Mutating an antibody Fv against CyaY

A tryptophan on a beta strand marks this site on the iron donor protein CyaY from Myxococcia, with small hydrophobic residues and several arginines nearby.

Target: MEEKVYRQLVDQAFARIDAAFEDADPDLAESALSQGTLTVTFNNRLRLIISPQTPVRQIWVAFRDRAWHLDHQADTGSWVDDRGQGVELYRLVEQLAHEQAGLQIRV

Starting Fv: VH: EVQLVESGGGLVQPGGSLRLSCATSGYTVSTYNSHWMRQAPGKGLEWVAGINDDYQIISYADSVKGRFTISVDKSKNTLYLQMNSLRAEDTAVYYCARALSKNGNPFGYGLDVWGQGTLVTVSS VL: DIQMTQSPSSLSASVGDRVTITCRASQDIKKFLNWYQQKPGKAPKLLIYYASTLQSGVPSRFSGSGSGTDYTLTISSLQPEDFATYYCQQNYDLTWTFGAGTKVEIK

Folding the sequences together gives this model.
């Protein structure tokens, strides 16, 4: 994958996640994009970190003691864990928002 | 002049507790990822725990999970390892180290600066 | 956890020899592999990070290569100060793991 295409796909994914939190109650969760990293802060003060990993053309997600390394799937437009566990970026964000803050969002 | 200095090692009975300290200087501990490793006498290196304090991302080796707690005190520029329910197999030299901070990696890359270690002996 | 299998466990070599040490990961670690040197009674020293990037101050006779699951540390011409134990370590997952080590001894 060309780096320019990768950056466009990451920008689209991050914008989509950030937009999903715009209508969310800011007392429950807030997203912020800074220096290429997207952070979601939940009301329990825990932070979800979503970052590009350009050398491997992945999106990395880290939360507490867990991390996921996600590959882009061109046929679906999804980002799927590279260990065959079926974890997908947008569903993972929805799940963590619900688990941590009780938030019901659509990404 | 980056330095890490471990302290708090010693002799402790099985089931006991001990807190290790890692005094850091020449950098701000919370802006780097910090790790504890150990090495049993005559054995290889084992990673014990890591912390990204800014984001509260913390991970433990399975062998210590639930018994050990890694933490950072920003005001003292110090990394800690609280060790509870100690076992004979926890006997080792314990090292603290910092990881290279690059490119948004939540735990860093290689461990570029290490302390000199502190010995923990768990024996009846 | 990602297991790191390092081989050989020990080797004997003469000054001037080319030495190779291998490390195999239990899954693809995308070049997130580091190499360390440890001398008796001393803390480990970082040699190489991200599979092939030489740490500052490390002699150019050290090199790293590999991708996927298979990685190699090479010492092109062994020097007297290179007799030590060498460790690989993966940082792809939040749970970091070391190989068991390779002791390089004088023949």
């Amino acid at each position: 994958m060309e780096e320019k295409v990768y950056r466009q796909l990451v920008d689209q994914a991050f914008a989509r996640i950030d937009a999903a939190f715009e209508d969310a109650d800011p007392d429950l969760a807030e997203s912020a994009l800074s220096q290429g990293t997207l952070t979601v802060t939940f009301n329990n003060r825990l932070r979800l970190i979503i970052s590009p990993q350009t050398p491997v053309r992945q999106i990395w997600v880290a939360f507490r003691d867990r991390a996921w390394h996600l590959d882009h799937q061109a046929d679906t437009g999804s980002w799927v864990d590279d260990r065959g566990q079926g974890v997908e970026l947008y569903r993972l964000v929805e799940q963590l928002a619900h688990e941590q803050a009780g938030l019901q969002i659509r990404v | 002049e980056v330095q890490l200095v471990e302290s708090g090692g010693g002799l402790v009975q099985p089931g006991g507790s001990l807190r290790l300290s890692c005094a850091t200087s020449g950098y701000t501990v919370s802006t780097y990822n910090s790790h504890w490793m150990r090495q049993a006498p005559g054995k290889g290196l084992e990673w014990v725990a890591g912390i990204n304090d800014d984001y509260q991302i913390i991970s433990y080796a399975d062998s210590v999970k639930g018994r050990f707690t890694i933490s950072v005190d920003k005001s003292k520029n110090t990394l800690y390892l609280q060790m509870n329910s100690l076992r004979a197999e926890d006997t080792a030299v314990y090292y603290c180290a910092r990881a290279l901070s690059k490119n948004g990696n939540p735990f860093g890359y290689g461990l570029d600066v290490w302390g000199q270690g502190t010995l923990v002996t768990v024996s009846s | 956890d990602i297991q790191m299998t390092q081989s050989p466990s020990s080797l004997s070599a003469s000054v001037g020899d080319r030495v190779t040490i291998t490390c195999r990961a239990s899954q693809d670690i995308k070049k997130f592999l580091n190499w360390y040197q440890q001398k008796p009674g001393k803390a480990p020293k970082l040699l190489i990070y991200y599979a092939s990037t030489l740490q500052s101050g490390v002699p150019s006779r050290f090199s790293g290569s590999g991708s996927g699951t298979d990685y190699t540390l090479t010492i092109s011409s062994l020097q007297p100060e290179d007799f030590a134990t060498y460790y690989c370590q993966q940082n792809y997952d939040l749970t970091w793991t070391f190989g068991a080590g390779t002791k390089v001894e004088i023949k």

Every structure and effect on binding here is a computational judgment from a predicted interface, not a measurement. HC and LC mark the binder's heavy and light chains, each numbered sequentially; unmarked residues are the target's. Each design modifies the parent sequence, the best so far, and its mutations carry forward only if it ranks higher.

Design 1. LC phenylalanine 32 to methionine replaces a ring lying against Val56 and Trp60. The predicted consequence for complex formation is a loss. Methionine keeps only Trp60, suggesting that a ring spans the pair better.

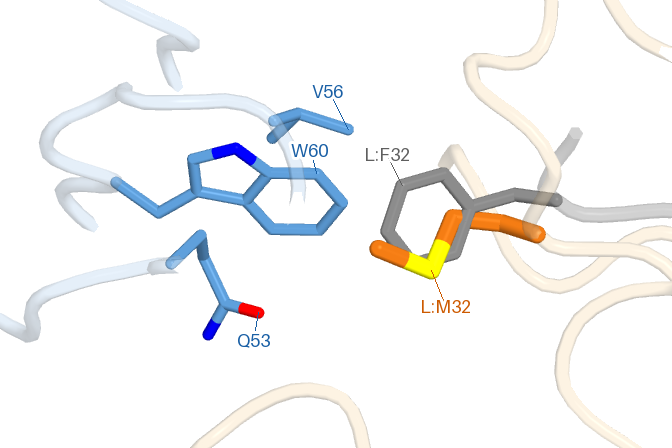
LC phenylalanine 32 (gray) to methionine (orange), with target Gln53, Val56 and Trp60 in blue. Each close-up shows one of several predicted models, with close polar atoms joined by dashes; a bond that most other predictions lack is treated as absent in the text.

Design 2. HC glycine 104 to asparagine comes with LC tyrosine 50 to leucine and LC leucine 94 to isoleucine. The old residues respectively graze Ser51 and Gln53, cover Pro55, and contact Asp65, Arg66 and Ala67. The prediction: a better binder, and the new parent sequence. HC Asn104 hydrogen-bonds to Thr37 and the Gln35 backbone, and through its own backbone to Ser51 and Gln53. These bonds may outweigh lost packing on Pro55, Arg47 and Ala62, though no mutation is isolated.

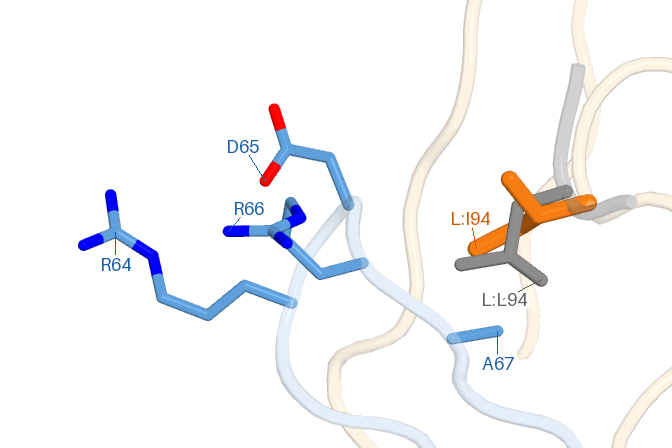
LC leucine 94 to isoleucine, beside Asp65, Arg66 and Ala67.

Design 3. LC leucine 50 to tyrosine reverts a residue with no stable contact. The variant gains predicted affinity and becomes the parent sequence. Tyrosine recovers Pro55, probably because an aromatic face stacks well on proline.

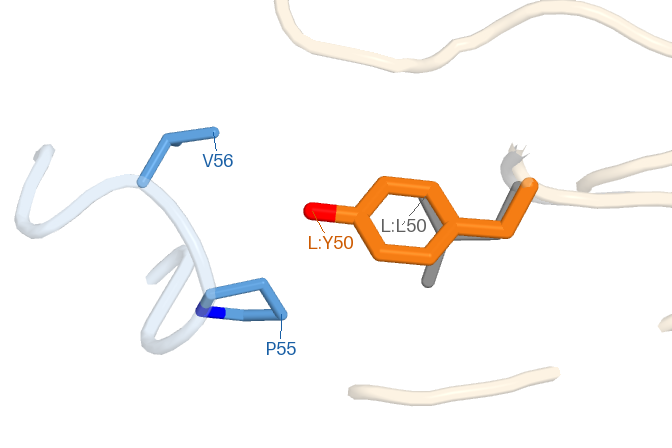
LC leucine 50 to tyrosine, beside Pro55 and Val56.

Design 4. HC asparagine 52 to histidine and HC lysine 102 to proline, both without lasting contacts, accompany LC tyrosine 50 to tryptophan, on Pro55. With these in place, modelled engagement improves, and all three carry forward. Tryptophan keeps Pro55, while neither new HC residue engages the target. HC Tyr55 gains Thr37 and HC Gln56 gains Leu46 and the Arg47 backbone, though CDR-H3 loses some hydrogen bonds. Loop reshaping or the larger ring could be responsible.

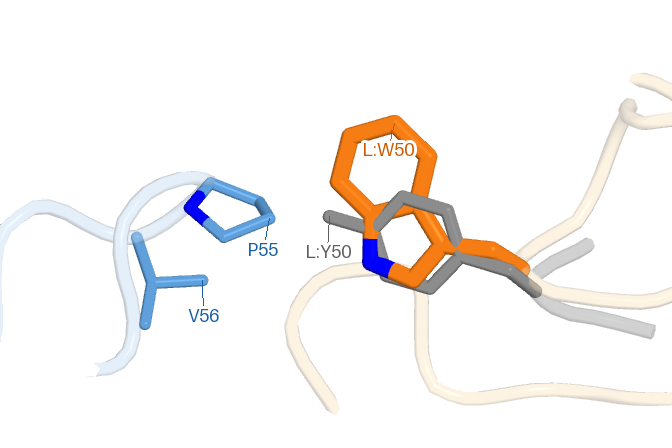
LC tyrosine 50 to tryptophan, beside Pro55 and Val56.

Design 5. HC phenylalanine 107 to isoleucine alters a contact with Trp60 and Ala62. The computed classification is strongly affinity-reducing. Isoleucine reaches only Trp60, and CDR-H2 sheds contacts too. A shorter, branched side chain likely underfills this patch.

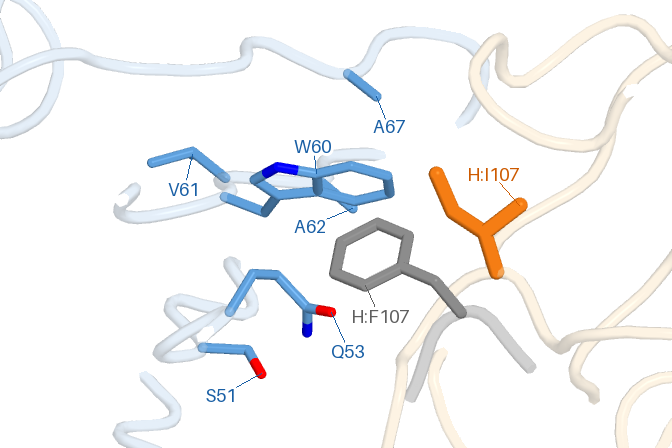
HC phenylalanine 107 to isoleucine, near Trp60 and Ala62.

Design 6. HC tyrosine 55 to lysine, LC aspartate 93 to glycine and LC isoleucine 94 to arginine change the partners of Thr37 and Ile49, of Arg83, and of Asp65 and Ala67. A large loss in complex formation is predicted. Lysine keeps Ile49, but glycine and arginine only brush the target. Salt bridges to Arg83 and, from LC Lys30, to Asp82 disappear. Added positive charge may suit this arginine-rich surface poorly.

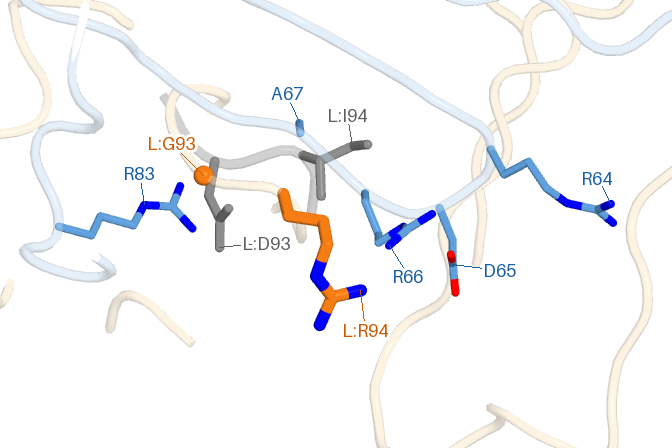
LC isoleucine 94 to arginine and LC aspartate 93 to glycine, near Asp65 and Arg83.

Design 7. HC glutamine 56 to serine, HC asparagine 104 to aspartate and LC isoleucine 94 to leucine come together. Glutamine hydrogen-bonds to the Arg45 and Arg47 backbones, asparagine rests on Gln35, and isoleucine on Asp65 and Ala67. The prediction: a much worse binder. Leucine adds Arg66, but serine and aspartate hardly make contact. Serine is probably too short to reach the strand backbone.

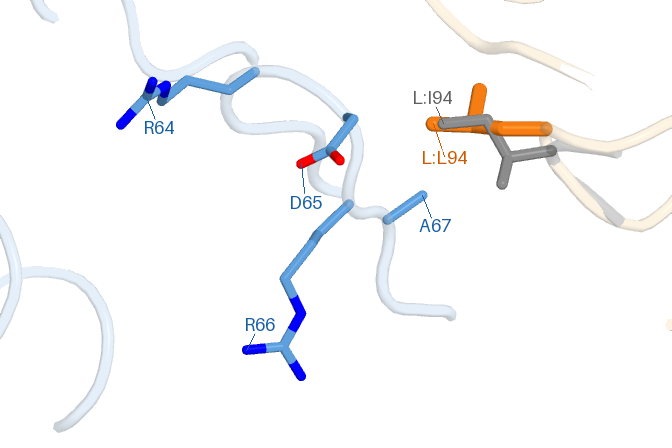
LC isoleucine 94 to leucine, beside Asp65, Arg66 and Ala67.

Design 8. LC lysine 30 to asparagine, LC tyrosine 92 to glutamine and LC aspartate 93 to tyrosine replace residues that respectively bridge to Asp82, contact Trp60, His69 and Asp82, and bridge to Arg83. The variant loses much of its predicted affinity. Glutamine holds only His69, and the new tyrosine lies against His69 and Arg83. That packing likely cannot replace two salt bridges and the Trp60 contact.

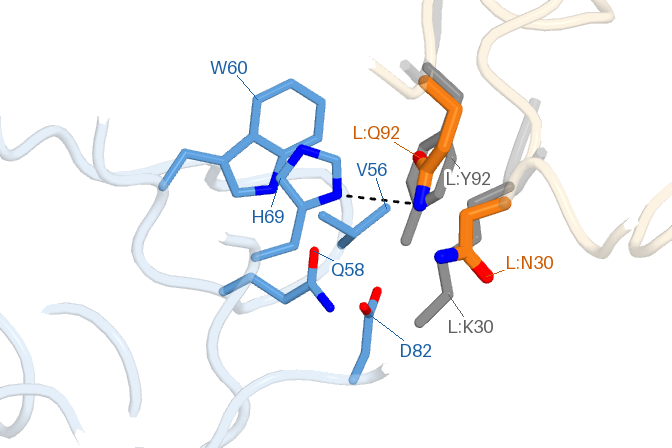
LC tyrosine 92 to glutamine and LC lysine 30 to asparagine, near Trp60, His69 and Asp82.

Design 9. HC isoleucine 57 to valine trims a side chain resting on Ala62. With valine in place, modelled engagement is worse than in the parent sequence. Ala62 stays covered, but HC Gln56 loses Leu46 and both bonds to the target backbone, so the extra methyl group may help position the loop.

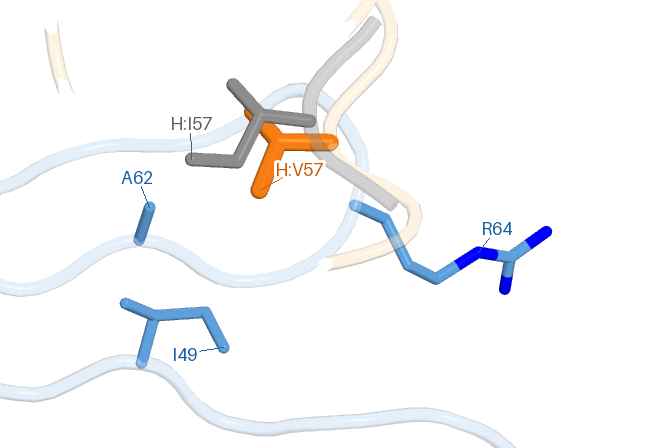
HC isoleucine 57 to valine, near Ile49, Ala62 and Arg64.

Design 10. HC isoleucine 57 to alanine and HC phenylalanine 107 to isoleucine change two partners of Ala62, while LC aspartate 93 to isoleucine changes that of Arg83. The mutant is computed to be strongly affinity-reducing. No reliable binding geometry emerges, so its contacts cannot be read.

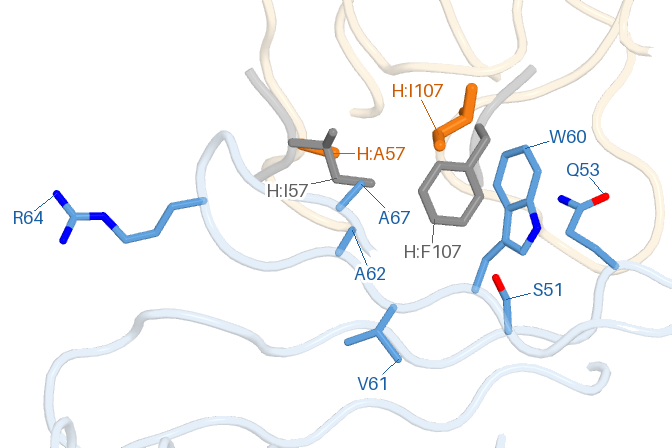
HC phenylalanine 107 to isoleucine and HC isoleucine 57 to alanine, near Trp60 and Ala62.

Design 11. HC tyrosine 55 to phenylalanine, HC phenylalanine 107 to leucine and LC tyrosine 92 to valine alter one ring on Thr37 and Ile49 and two on Trp60. The expected consequence for binding is a large loss. The new side chains keep Ile49 and Trp60 but give up Thr37, Ala62 and hydrogen bonds to His69 and Asp82. Fresh CDR-H3 contacts apparently do not compensate.

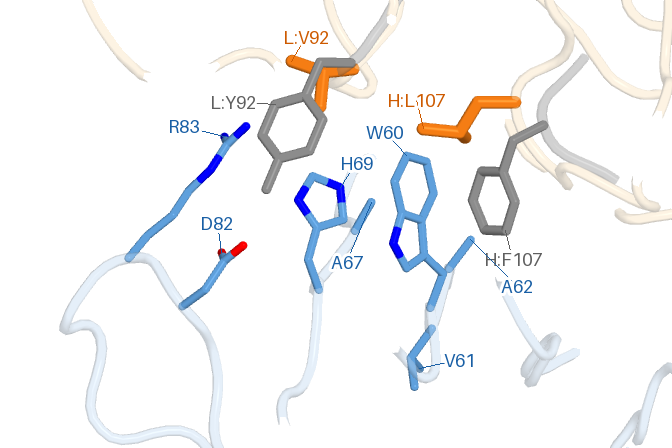
LC tyrosine 92 to valine and HC phenylalanine 107 to leucine, near Trp60, Ala62 and His69.

Design 12. HC isoleucine 57 to valine, HC proline 106 to leucine and LC aspartate 93 to tyrosine change the partners of Ala62, of Ile49 and Ser51, and of Arg83. The prediction: a far weaker binder. Leucine adds Trp60 and tyrosine meets His69 and Arg83, but the salt bridge goes and CDR-H2 loosens, which may cost more.

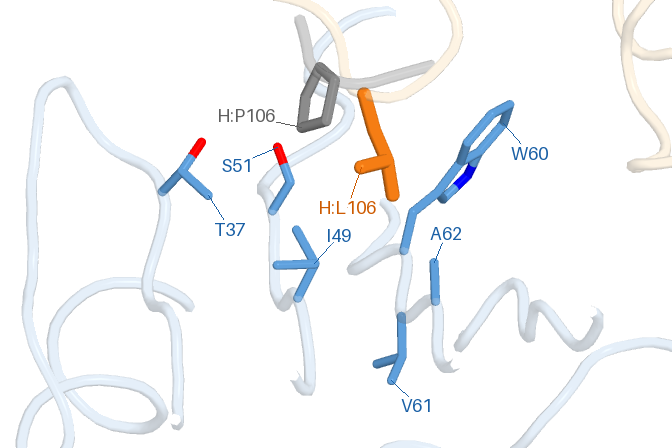
HC proline 106 to leucine, near Ile49, Ser51 and Trp60.

Design 13. HC glutamine 56 to leucine, at the Arg45 to Arg47 backbone, joins LC phenylalanine 32 to methionine and LC tyrosine 92 to glycine, both on Trp60. The variant's predicted affinity falls sharply. Leucine retains only Arg47 packing, methionine drops Val56, and glycine trades its predecessor's contacts for a backbone bond to Arg83. HC Ile58 also releases Arg64, suggesting a shifted pose.

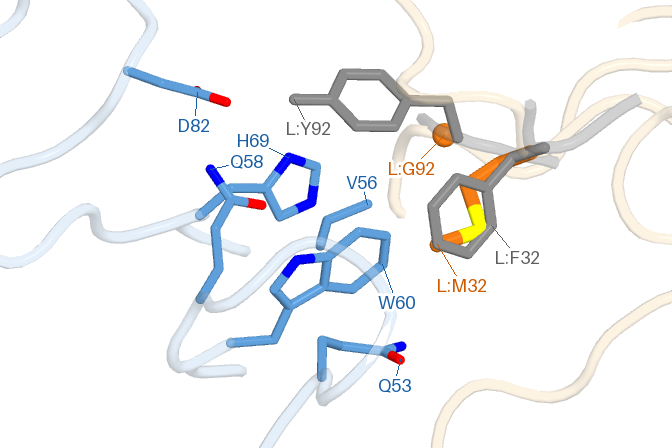
LC tyrosine 92 to glycine and LC phenylalanine 32 to methionine, near Val56, Trp60 and His69.

Design 14. HC tyrosine 109 to arginine, LC phenylalanine 32 to tyrosine and LC isoleucine 94 to leucine alter a hydrogen bond to Gln53 and packing around Trp60 and Ala67. With these in place, the target is predicted to be engaged far less well. Arginine only grazes Pro55, LC Tyr32 bonds to Gln53, and leucine adds Arg66. The arginine's charge and lost HC Gln56 bonds may both contribute.

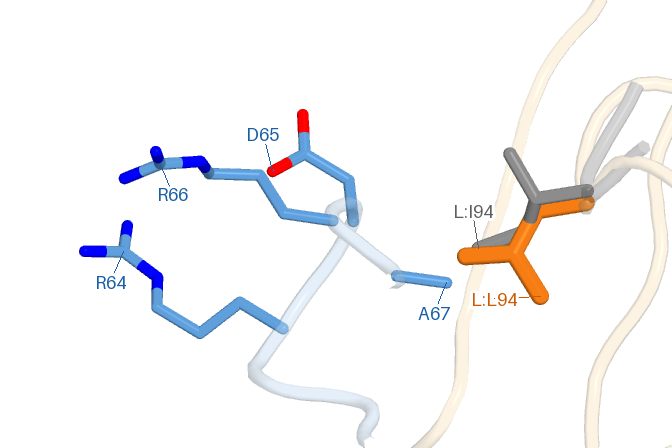
LC isoleucine 94 to leucine, with Arg64 through Ala67.

Design 15. HC aspartate 54 to serine and HC glutamine 56 to serine change two partners of Arg47, alongside LC tryptophan 50 to tyrosine on Pro55. The computed classification is affinity-reducing. HC Ser54 keeps its backbone bond and tyrosine keeps Pro55, so the faint contact of HC Ser56 is the most visible candidate cause.

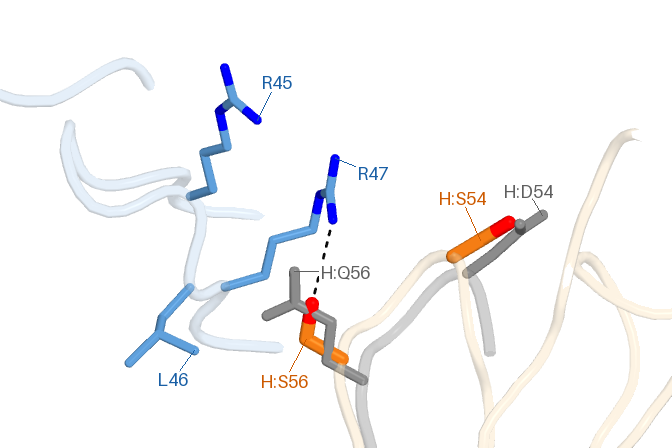
HC glutamine 56 to serine and HC aspartate 54 to serine, beside Arg45, Leu46 and Arg47.

Design 16. HC asparagine 103 to tyrosine, LC tryptophan 50 to isoleucine and LC aspartate 93 to tyrosine replace residues that brush Gln35, cover Pro55 and pair with Arg83. Predicted complex formation suffers a large loss. HC Tyr103 still only brushes Gln35, and neither new LC residue holds the target, which likely explains the drop.

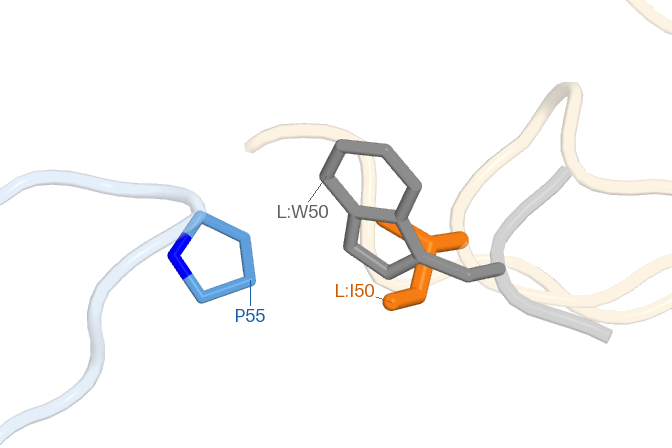
LC tryptophan 50 to isoleucine, beside Pro55.

Design 17. HC asparagine 104 to tyrosine enlarges a residue lying on Gln35. The prediction: a much worse binder. Tyrosine still meets Gln35, while HC Gln56 loses Leu46. These contacts do not explain so large an effect.

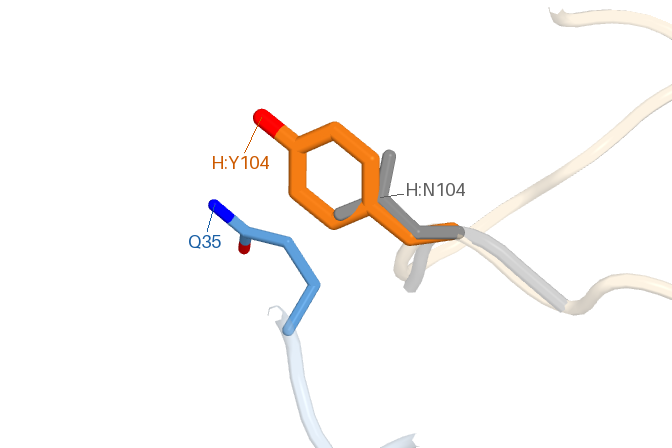
HC asparagine 104 to tyrosine, beside Gln35.

Design 18. HC isoleucine 58 to serine, HC asparagine 104 to leucine and LC aspartate 93 to threonine change the partners of the Arg64 backbone, Gln35 and Arg83. The variant is expected to lose much affinity. Serine preserves the backbone bond, leucine moves to Thr37, and threonine scarcely reaches Arg83. The missing salt bridge and thinner CDR-H2 contacts plausibly contribute.

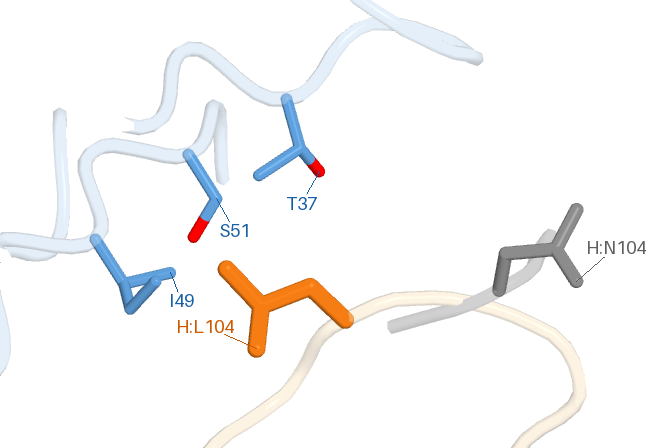
HC asparagine 104 to leucine, near Thr37, Ile49 and Ser51, with the old binder overlaid on the new pose.

Design 4 is the best overall, ranking far above the start with a confidently predicted interface. It carries HC His52, HC Pro102, HC Asn104, LC Trp50 and LC Ile94.

Final Fv: VH: EVQLVESGGGLVQPGGSLRLSCATSGYTVSTYNSHWMRQAPGKGLEWVAGIHDDYQIISYADSVKGRFTISVDKSKNTLYLQMNSLRAEDTAVYYCARALSPNNNPFGYGLDVWGQGTLVTVSS VL: DIQMTQSPSSLSASVGDRVTITCRASQDIKKFLNWYQQKPGKAPKLLIYWASTLQSGVPSRFSGSGSGTDYTLTISSLQPEDFATYYCQQNYDITWTFGAGTKVEIK

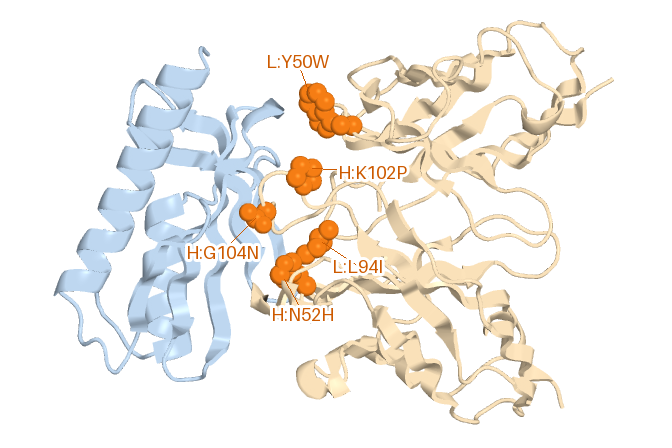
The final complex, with the target pale blue, the binder pale orange and side chains that differ from the start as orange spheres.

The predictions favor aromatic cover of this target's hydrophobic patches. Single mutations support HC Phe107 across Trp60 and Ala62, LC Phe32 across Val56 and Trp60, and a ring at LC position 50 on Pro55. They also favor isoleucine over valine at HC position 57 and asparagine over tyrosine at HC position 104.

Combined mutations point, less certainly, to polar partners around that core: HC Gln56 reaching the Arg45 and Arg47 backbones, LC Tyr92 bonding to His69 and Asp82, and salt bridges from LC Asp93 to Arg83 and LC Lys30 to Asp82. The predictions disfavor swapping the core rings for aliphatic side chains, shortening the CDR-H2 contact residues or removing the paired charges, even when the replacement finds new packing.